# Minibinder variants against an Mrr domain protein

The target is a restriction endonuclease type IV Mrr domain-containing protein from Bacillota.

Target sequence: MFEASENTCTTAEKGKILEDMACYLFETVPGIQIAERNVMNIYDTEEIDVAIWNNQDVEGLKFLSCLILIECKNWSCPVSSIEVNWFANKVENRGLDFGILIAANGITKGKNEIKRAQSVLLEYLRKRIRIIVIEKEDILALNNSNDMVELIKKKICKLVVNA

Starting binder: SERARRMRRLARFLRRLLASPVKNAFKHRVVAALLEPIIVADEEAGEEGADFTAEETAELFELVRRARRRADEIDAEAAQ

Co-folded model of the target and the binder:
Amino acid sequence: MFEASENTCTTAEKGKILEDMACYLFETVPGIQIAERNVMNIYDTEEIDVAIWNNQDVEGLKFLSCLILIECKNWSCPVSSIEVNWFANKVENRGLDFGILIAANGITKGKNEIKRAQSVLLEYLRKRIRIIVIEKEDILALNNSNDMVELIKKKICKLVVNA
Amino acid sequence: SERARRMRRLARFLRRLLASPVKNAFKHRVVAALLEPIIVADEEAGEEGADFTAEETAELFELVRRARRRADEIDAEAAQ
Repeated sequence: MFEASENTCTTAEKGKILEDMACYLFETVPGIQIAERNVMNIYDTEEIDVAIWNNQDVEGLKFLSCLILIECKNWSCPVSSIEVNWFANKVENRGLDFGILIAANGITKGKNEIKRAQSVLLEYLRKRIRIIVIEKEDILALNNSNDMVELIKKKICKLVVNA
Repeated sequence: SERARRMRRLARFLRRLLASPVKNAFKHRVVAALLEPIIVADEEAGEEGADFTAEETAELFELVRRARRRADEIDAEAAQ
């Protein structure tokens, strides 16, 4: 008795749909391959949503490292600064220098919470770890894979220049 | 509610896209993928918390399916 014994609309189903979209978006970029999905560490205490392998194609993400973590936050609520920190720490603990957080509902609204999230991003930037946040409106504006590359460039520039 | 506003905006956008002569499979798939999880979340809120009826929800899921079919059609045409 598989799906019929549970609710038809689960948190797992929403998470899978968002991850599938993220994989689709990145796979359109030249040189990108999905390396891993939904991988648990050996202790079953931590999960990586998506890891992409970046072959650094000239028309793709040549300017980024070869392995990038992507985390997809659900559609139910905005992402807190604490959740941003957890993702950034996940990237750091694996010796990586770049991560992408897809926050479909954005960061939790409020002057203080936005400043706390920005402070987290800047703290990790000082450690040479760049975390960019992609929101629903960013995704909605995309028309093709080149727009995806340009969106990433824009997010990196904004992170660095406005720091 | 804020969820209802998001769903209405995305649904309206997708209906306009489907009515348009523009052939962009990427756009159809992306917008459908943005809309579908929000429909699921509304349905999970149950009768007390959901902003849409079961009938309205079924129509929104059909809209998502139409968009994906349209994307597949566009890709098939481009392959010829």

Every structure and outcome here reflects a computed view of the interface, not a laboratory measurement.

## The target-facing side of helix 2

Against the target, the F26V/A33G/E44H variant is predicted to perform far worse than the parent sequence (the best design so far, here the starting binder). In the parent, binder Phe26 nestles among target Tyr24, Leu25, Thr28 and loop residues 142–144, binder Ala33 meets target Met21, and binder Glu44 forms a salt bridge with target Lys14. The variant cannot be placed reliably, so blame cannot be divided among its substitutions.

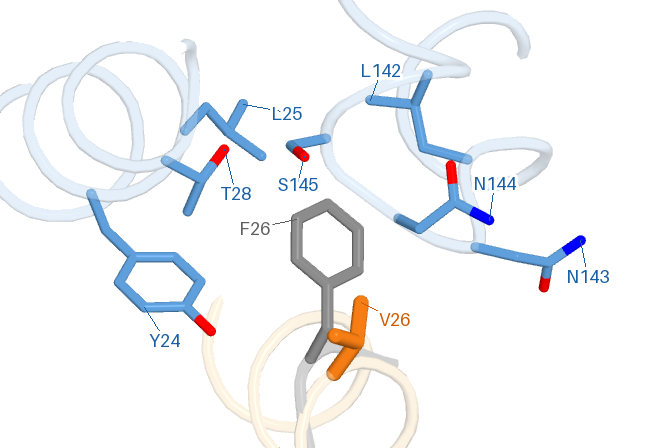
F26V laid onto the parent's pose near target Tyr24, Leu25, Thr28 and Leu142, with the old side chain gray, the new one orange and target residues blue. The close-ups each come from a single predicted structure, whose polar contacts are dashed; the description keeps to bonds found in a majority of the models.

A33S/P37L/E43I seems to help predicted binding greatly and becomes the parent sequence. Binder Leu37 keeps proline's contacts with target Ile17 and Trp75 and adds Lys14 and Leu18. Binder Ser33 still meets target Met21, while Ile43 finds no lasting partner. Leucine plausibly fills the hydrophobic patch better and suits a helix better than proline, but its share of the gain is not isolated.

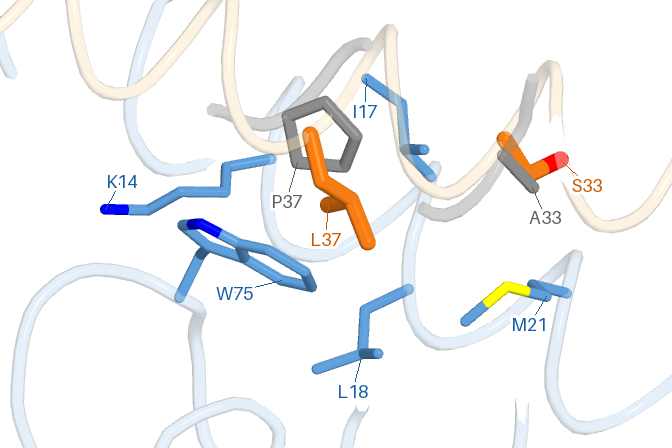
P37L and A33S beside target Lys14, Ile17, Leu18, Met21 and Trp75.

## Helix 1 beside target Leu140

Compared with the parent sequence, the L10I variant is modelled to bind far more weakly and is dropped. Binder Leu10 rests against target Leu140, whereas Ile10 only grazes target Lys136. Binder Arg6 also loses its hydrogen bond to target Asn105, and binder Val30 leaves target Ile139. Branching next to the backbone may disturb how the helices sit.

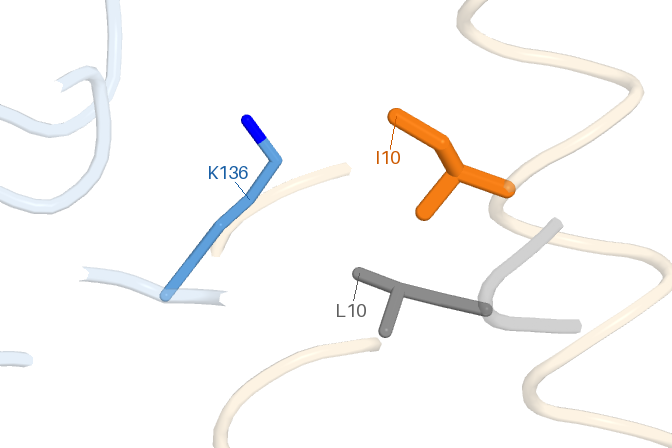
L10I near target Lys136, with the parent laid onto the new pose.

## Charged positions along helix 2

After E44K, predicted affinity is lower, and the parent sequence stays. Binder Glu44 lies against target Thr10 and pairs with target Lys14, while Lys44 holds on to neither. Losing the salt bridge is the likely cost.

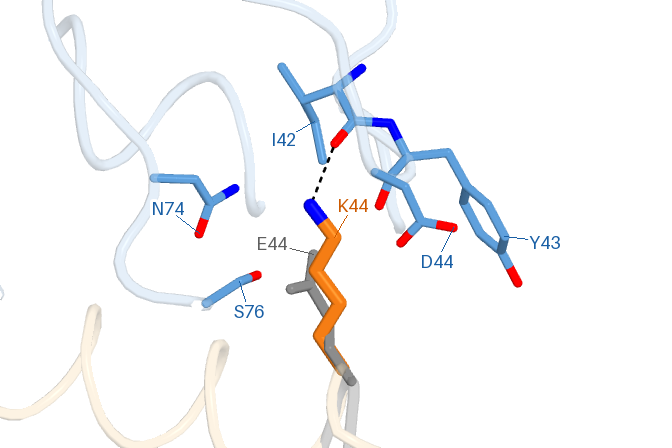
E44K near target Tyr43, Asp44, Asn74 and Ser76, with the parent laid onto the new pose.

The K27R/E36Y/E44R substitutions sharply reduce predicted affinity and are not kept. In the parent, binder Lys27 hydrogen-bonds to target Asn143 and the backbone of Leu140 and Leu142, binder Glu36 leans on target Ile17, and binder Glu44 supplies the salt bridge. The variant has no trustworthy bound structure to show which change matters.

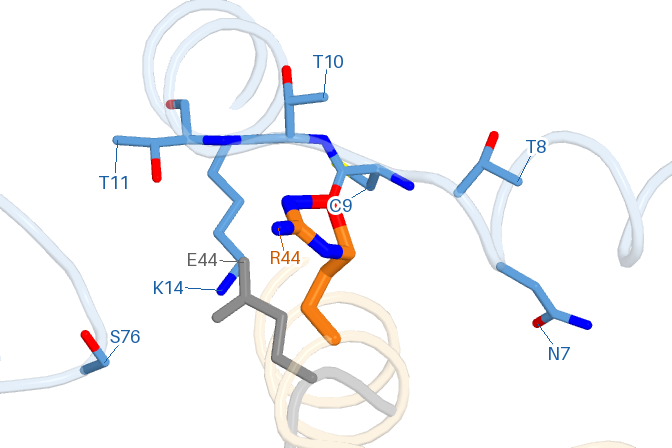
E44R, from the triple substitution, near target Thr10, Thr11, Lys14 and Ser76.

If E44L is applied, binding is expected to fall steeply, so Glu44 stays. Binder Leu44 still touches target Lys14 but cannot pair with its charge. Hydrophobic contact appears to be a poor replacement for the carboxylate.

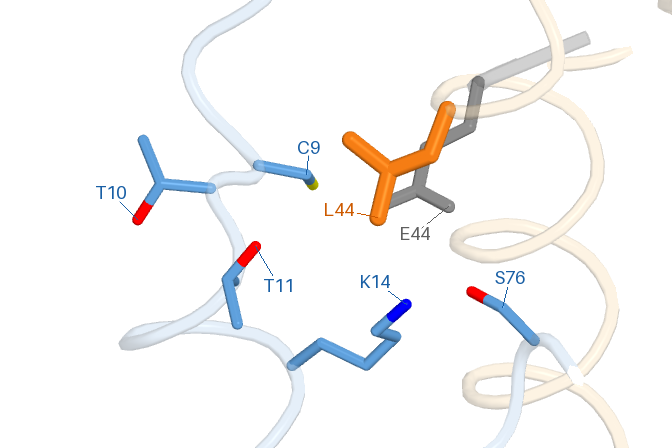
E44L beside target Thr10, Thr11, Lys14 and Ser76.

Against the target, E44R alone is predicted to perform far worse than the parent sequence and is set aside. Binder Arg44 puts a positive charge against target Lys14, replacing attraction with likely repulsion. Lysine, leucine and arginine all remove the negative charge, which probably accounts for their shared decline, though the contacts do not settle why lysine costs less.

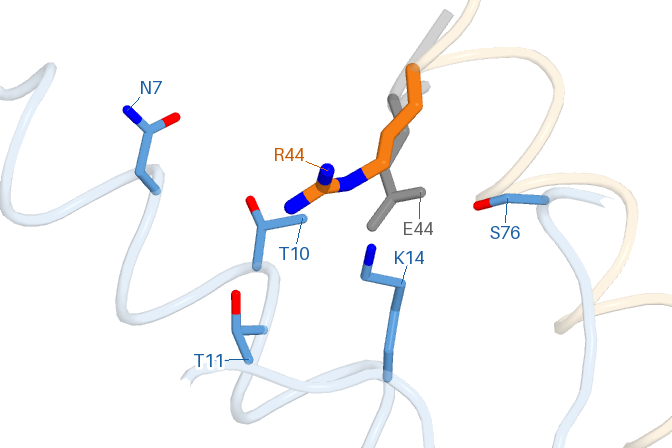
E44R beside target Asn7, Thr10, Thr11, Lys14 and Ser76.

## Around target Trp75 and Lys136

I38E seems to help modelled binding and joins the parent sequence. Binder Ile38 simply lies against target Trp75. Glu38 keeps that contact, adds a hydrogen bond to the tryptophan and forms a salt bridge with target Lys136. An indole NH and a lysine amine both suit a carboxylate, which probably explains the gain. Binder Arg6 and Leu10 lose their links to target Asn105 and Leu140 here too, so those losses alone cannot explain L10I.

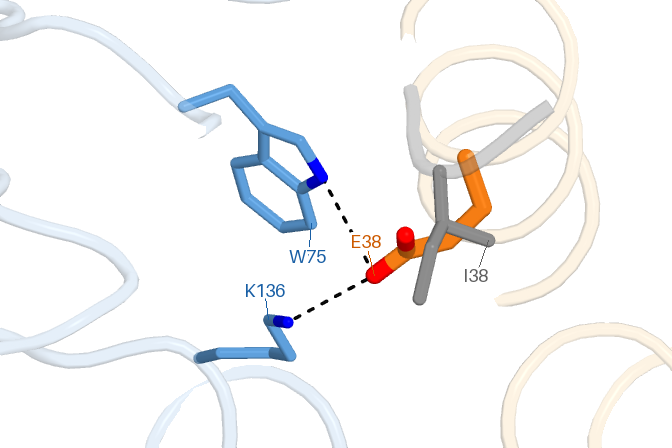
I38E with target Trp75 and Lys136.

Set against the parent sequence, K27I/L37I/V40I is predicted to bind far more weakly and is discarded. It removes the hydrogen-bonding amine of binder Lys27 and reshapes binder Leu37 and Val40, which both touch target Lys14. No reliable complex emerges. Isoleucine may fit these helical sites poorly, but the effects cannot be separated.

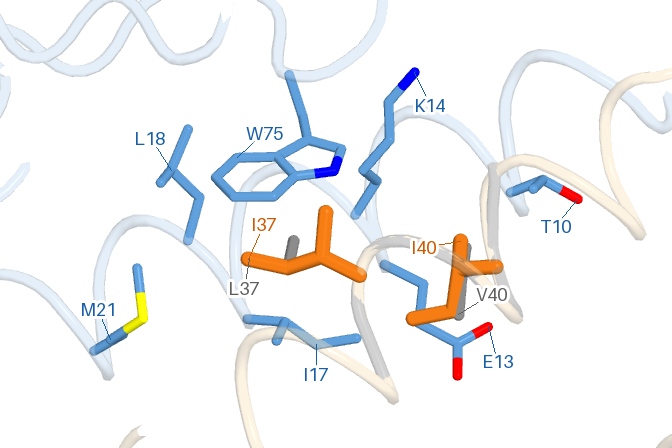
L37I and V40I laid onto the parent's pose near target Thr10, Lys14, Ile17, Leu18 and Trp75.

After R6F, computed affinity is higher, and the variant becomes the parent sequence. Binder Arg6 sits close to the like charge of target Lys136. Phe6 instead lies across target Lys136, Glu137 and Leu140, and binder Leu10 regains its contact with Leu140. Relief of repulsion and added packing may both contribute.

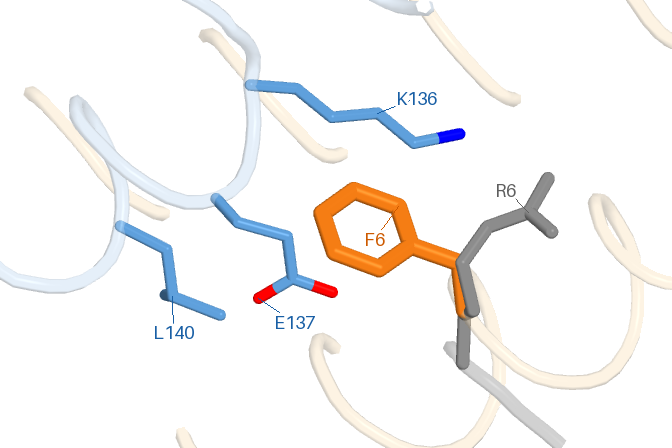
R6F against target Lys136, Glu137 and Leu140.

## The rim of the interface

The A41D substitution is roughly neutral for predicted affinity and is not carried forward. Binder Ala41 only brushes target Lys14 and Ser76, whereas Asp41 forms a salt bridge with the first and rests against the second. Binder Glu44 loses its own hydrogen bond to target Ser76, so gain and loss may cancel.

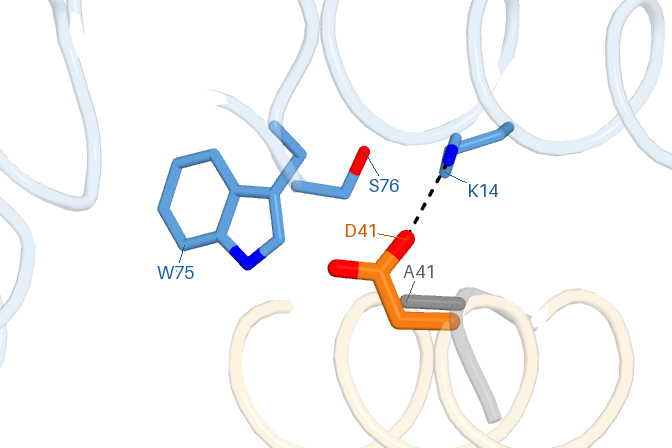
A41D near target Lys14, Trp75 and Ser76.

If E2M is applied, binding is expected to stay about flat, and the parent sequence stands. Binder Glu2 hardly reaches target Lys109 and Met2 has no consistent partner, so little seems at stake here.

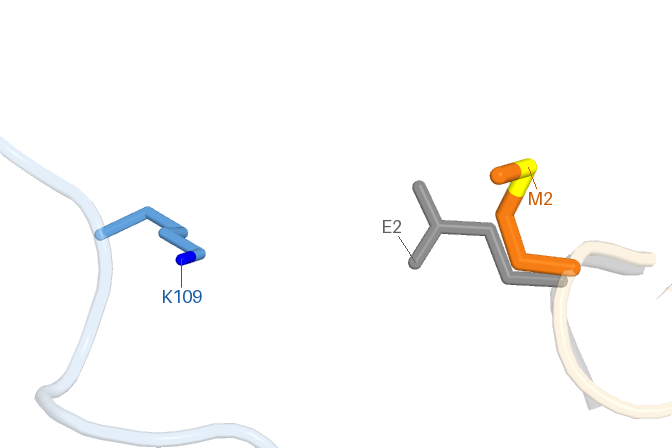
E2M near target Lys109.

Against the target, K27V is predicted to perform on par with the parent sequence and is not adopted. Binder Val27 still touches target Asn143 but gives up lysine's hydrogen bonds to that residue and the nearby backbone. Those bonds appear dispensable, perhaps because water can satisfy the same groups.

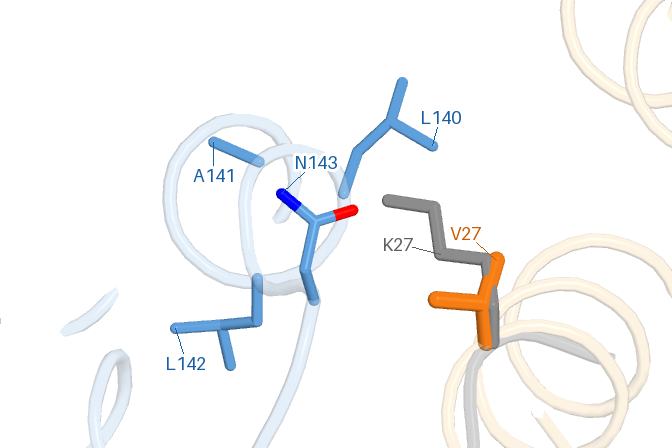
K27V beside target Leu140, Ala141, Leu142 and Asn143.

F61R seems to matter little for modelled binding and is left out. Binder Phe61, on helix 3, makes no lasting contact, while Arg61 reaches target Glu13 in a salt bridge. The cost of ordering and desolvating a long side chain may offset that attraction.

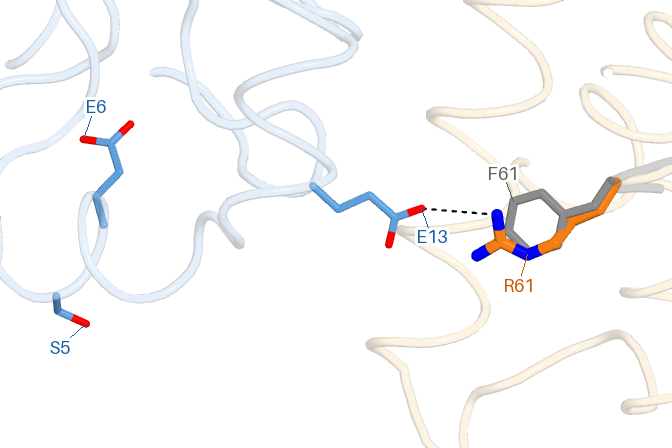
F61R near target Ser5, Glu6 and Glu13.

The R9P variant and the parent sequence are predicted to bind about equally, so Arg9 stays. Binder Arg9 pairs with target Glu137, and Pro9 loses that contact. The pair apparently adds little, and the contacts do not explain why helix 1 tolerates proline.

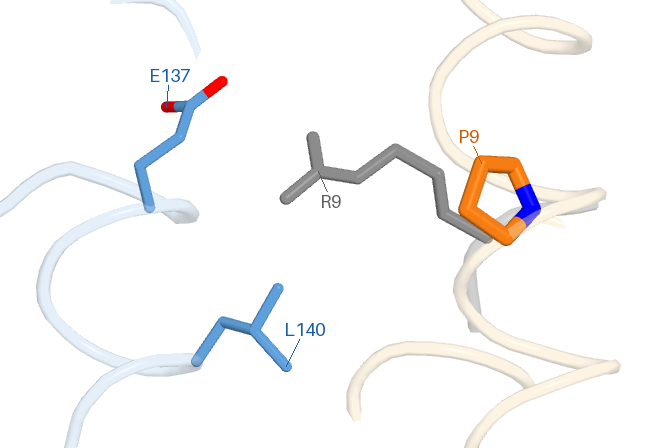
R9P near target Glu137 and Leu140.

After A41D/I43E/A54P, predicted affinity is about the same, and the parent sequence is retained. Binder Asp41 again pairs with target Lys14 as binder Glu44 loses its bond to target Ser76. Binder Ile43 only skims target Thr10, and neither Glu43 nor either residue at position 54 engages the target steadily. This suggests that E43I contributes little to the earlier gain.

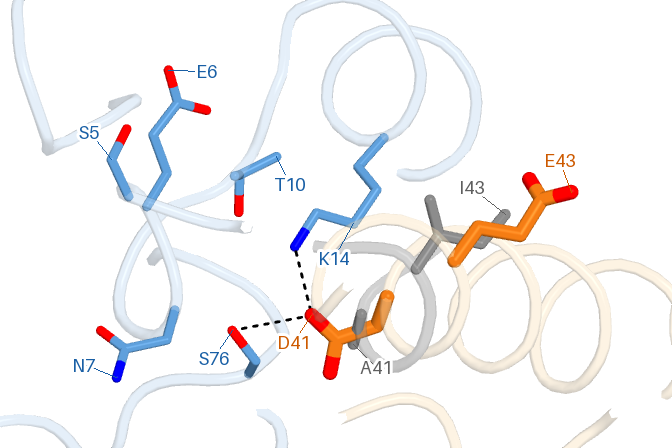
A41D and I43E near target Asn7, Thr10, Lys14 and Ser76.

## The patch around target Ile139 and Leu140

The L34M substitution is about neutral for computed affinity, and Leu34 stays. Both binder side chains contact target Trp75, Ile139 and Leu140, with methionine trading target Met21 for Lys136. The site seems to accept a flexible hydrophobic residue of similar size.

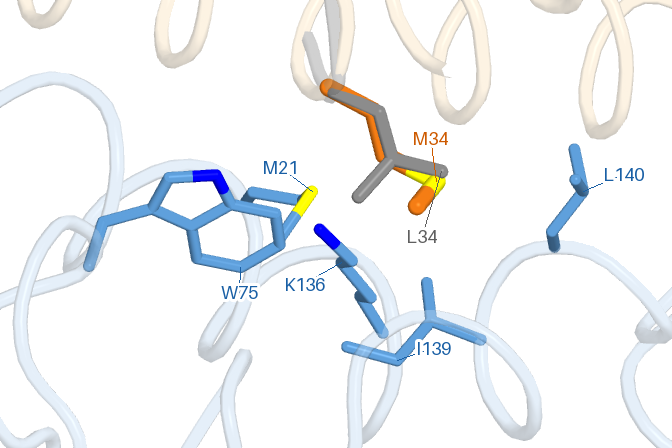
L34M among target Met21, Trp75, Lys136, Ile139 and Leu140.

If L10G/K27I/T57R is applied, binding is expected to drop sharply, and the variant is rejected. Its placement on the target is uncertain. Binder Thr57 has no stable contact to lose and position 27 tolerates valine, so suspicion falls on Gly10, which removes the side chain facing target Leu140 and may loosen helix 1. No variant tests that substitution alone.

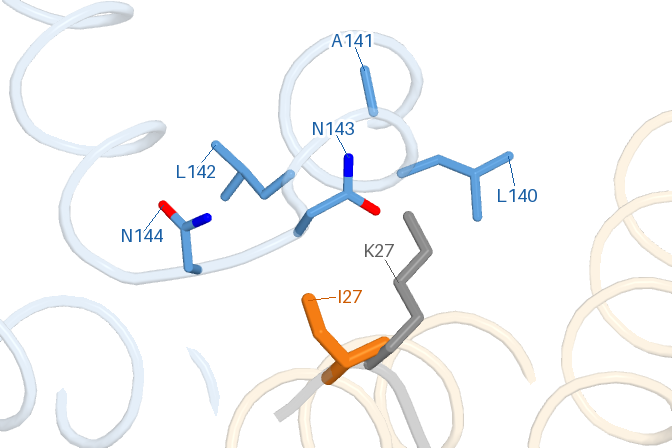
K27I beside target Leu140, Leu142, Asn143 and Asn144.

## The whole interface

The best design carries R6F/A33S/P37L/I38E/E43I. It is predicted to bind far better than the starting binder, through a confidently modelled interface.

Final sequence: SERARFMRRLARFLRRLLASPVKNAFKHRVVASLLELEIVADIEAGEEGADFTAEETAELFELVRRARRRADEIDAEAAQ

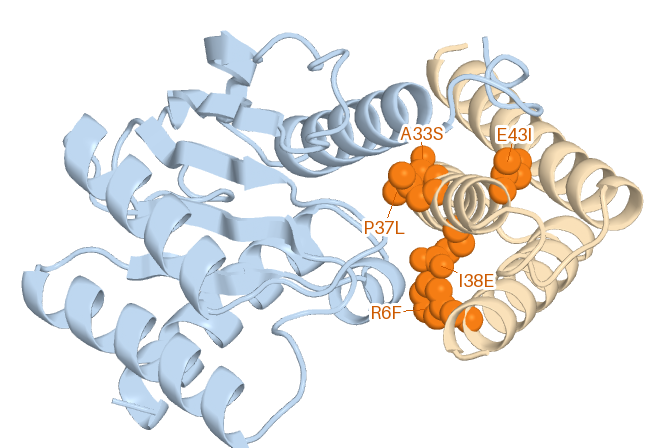
The final complex, with the target pale blue, the binder pale orange and the side chains that differ from the start as orange spheres.

The predictions favor a hydrophobic stripe along binder helix 2: Phe26 and Val30 by target Tyr24, leucine or methionine at 34, and Leu37 against target Ile17, Leu18 and Trp75. Support for Phe26 and Leu37 comes from contacts and combined substitutions, and for Val30 from contacts alone. On binder helix 1, they favor phenylalanine over arginine at 6 and leucine at 10, both covering target Leu140. They also favor glutamates at binder positions 38 and 44, facing target Lys136 and Lys14 respectively.

The changes to avoid are a positive charge or leucine at binder position 44 and isoleucine at 10, with glycine at 10 also suspect. Adding or removing polar contacts at binder positions 9, 27, 41 and 61 makes little predicted difference on its own, so the value of a salt bridge or hydrogen bond appears to depend on where it sits.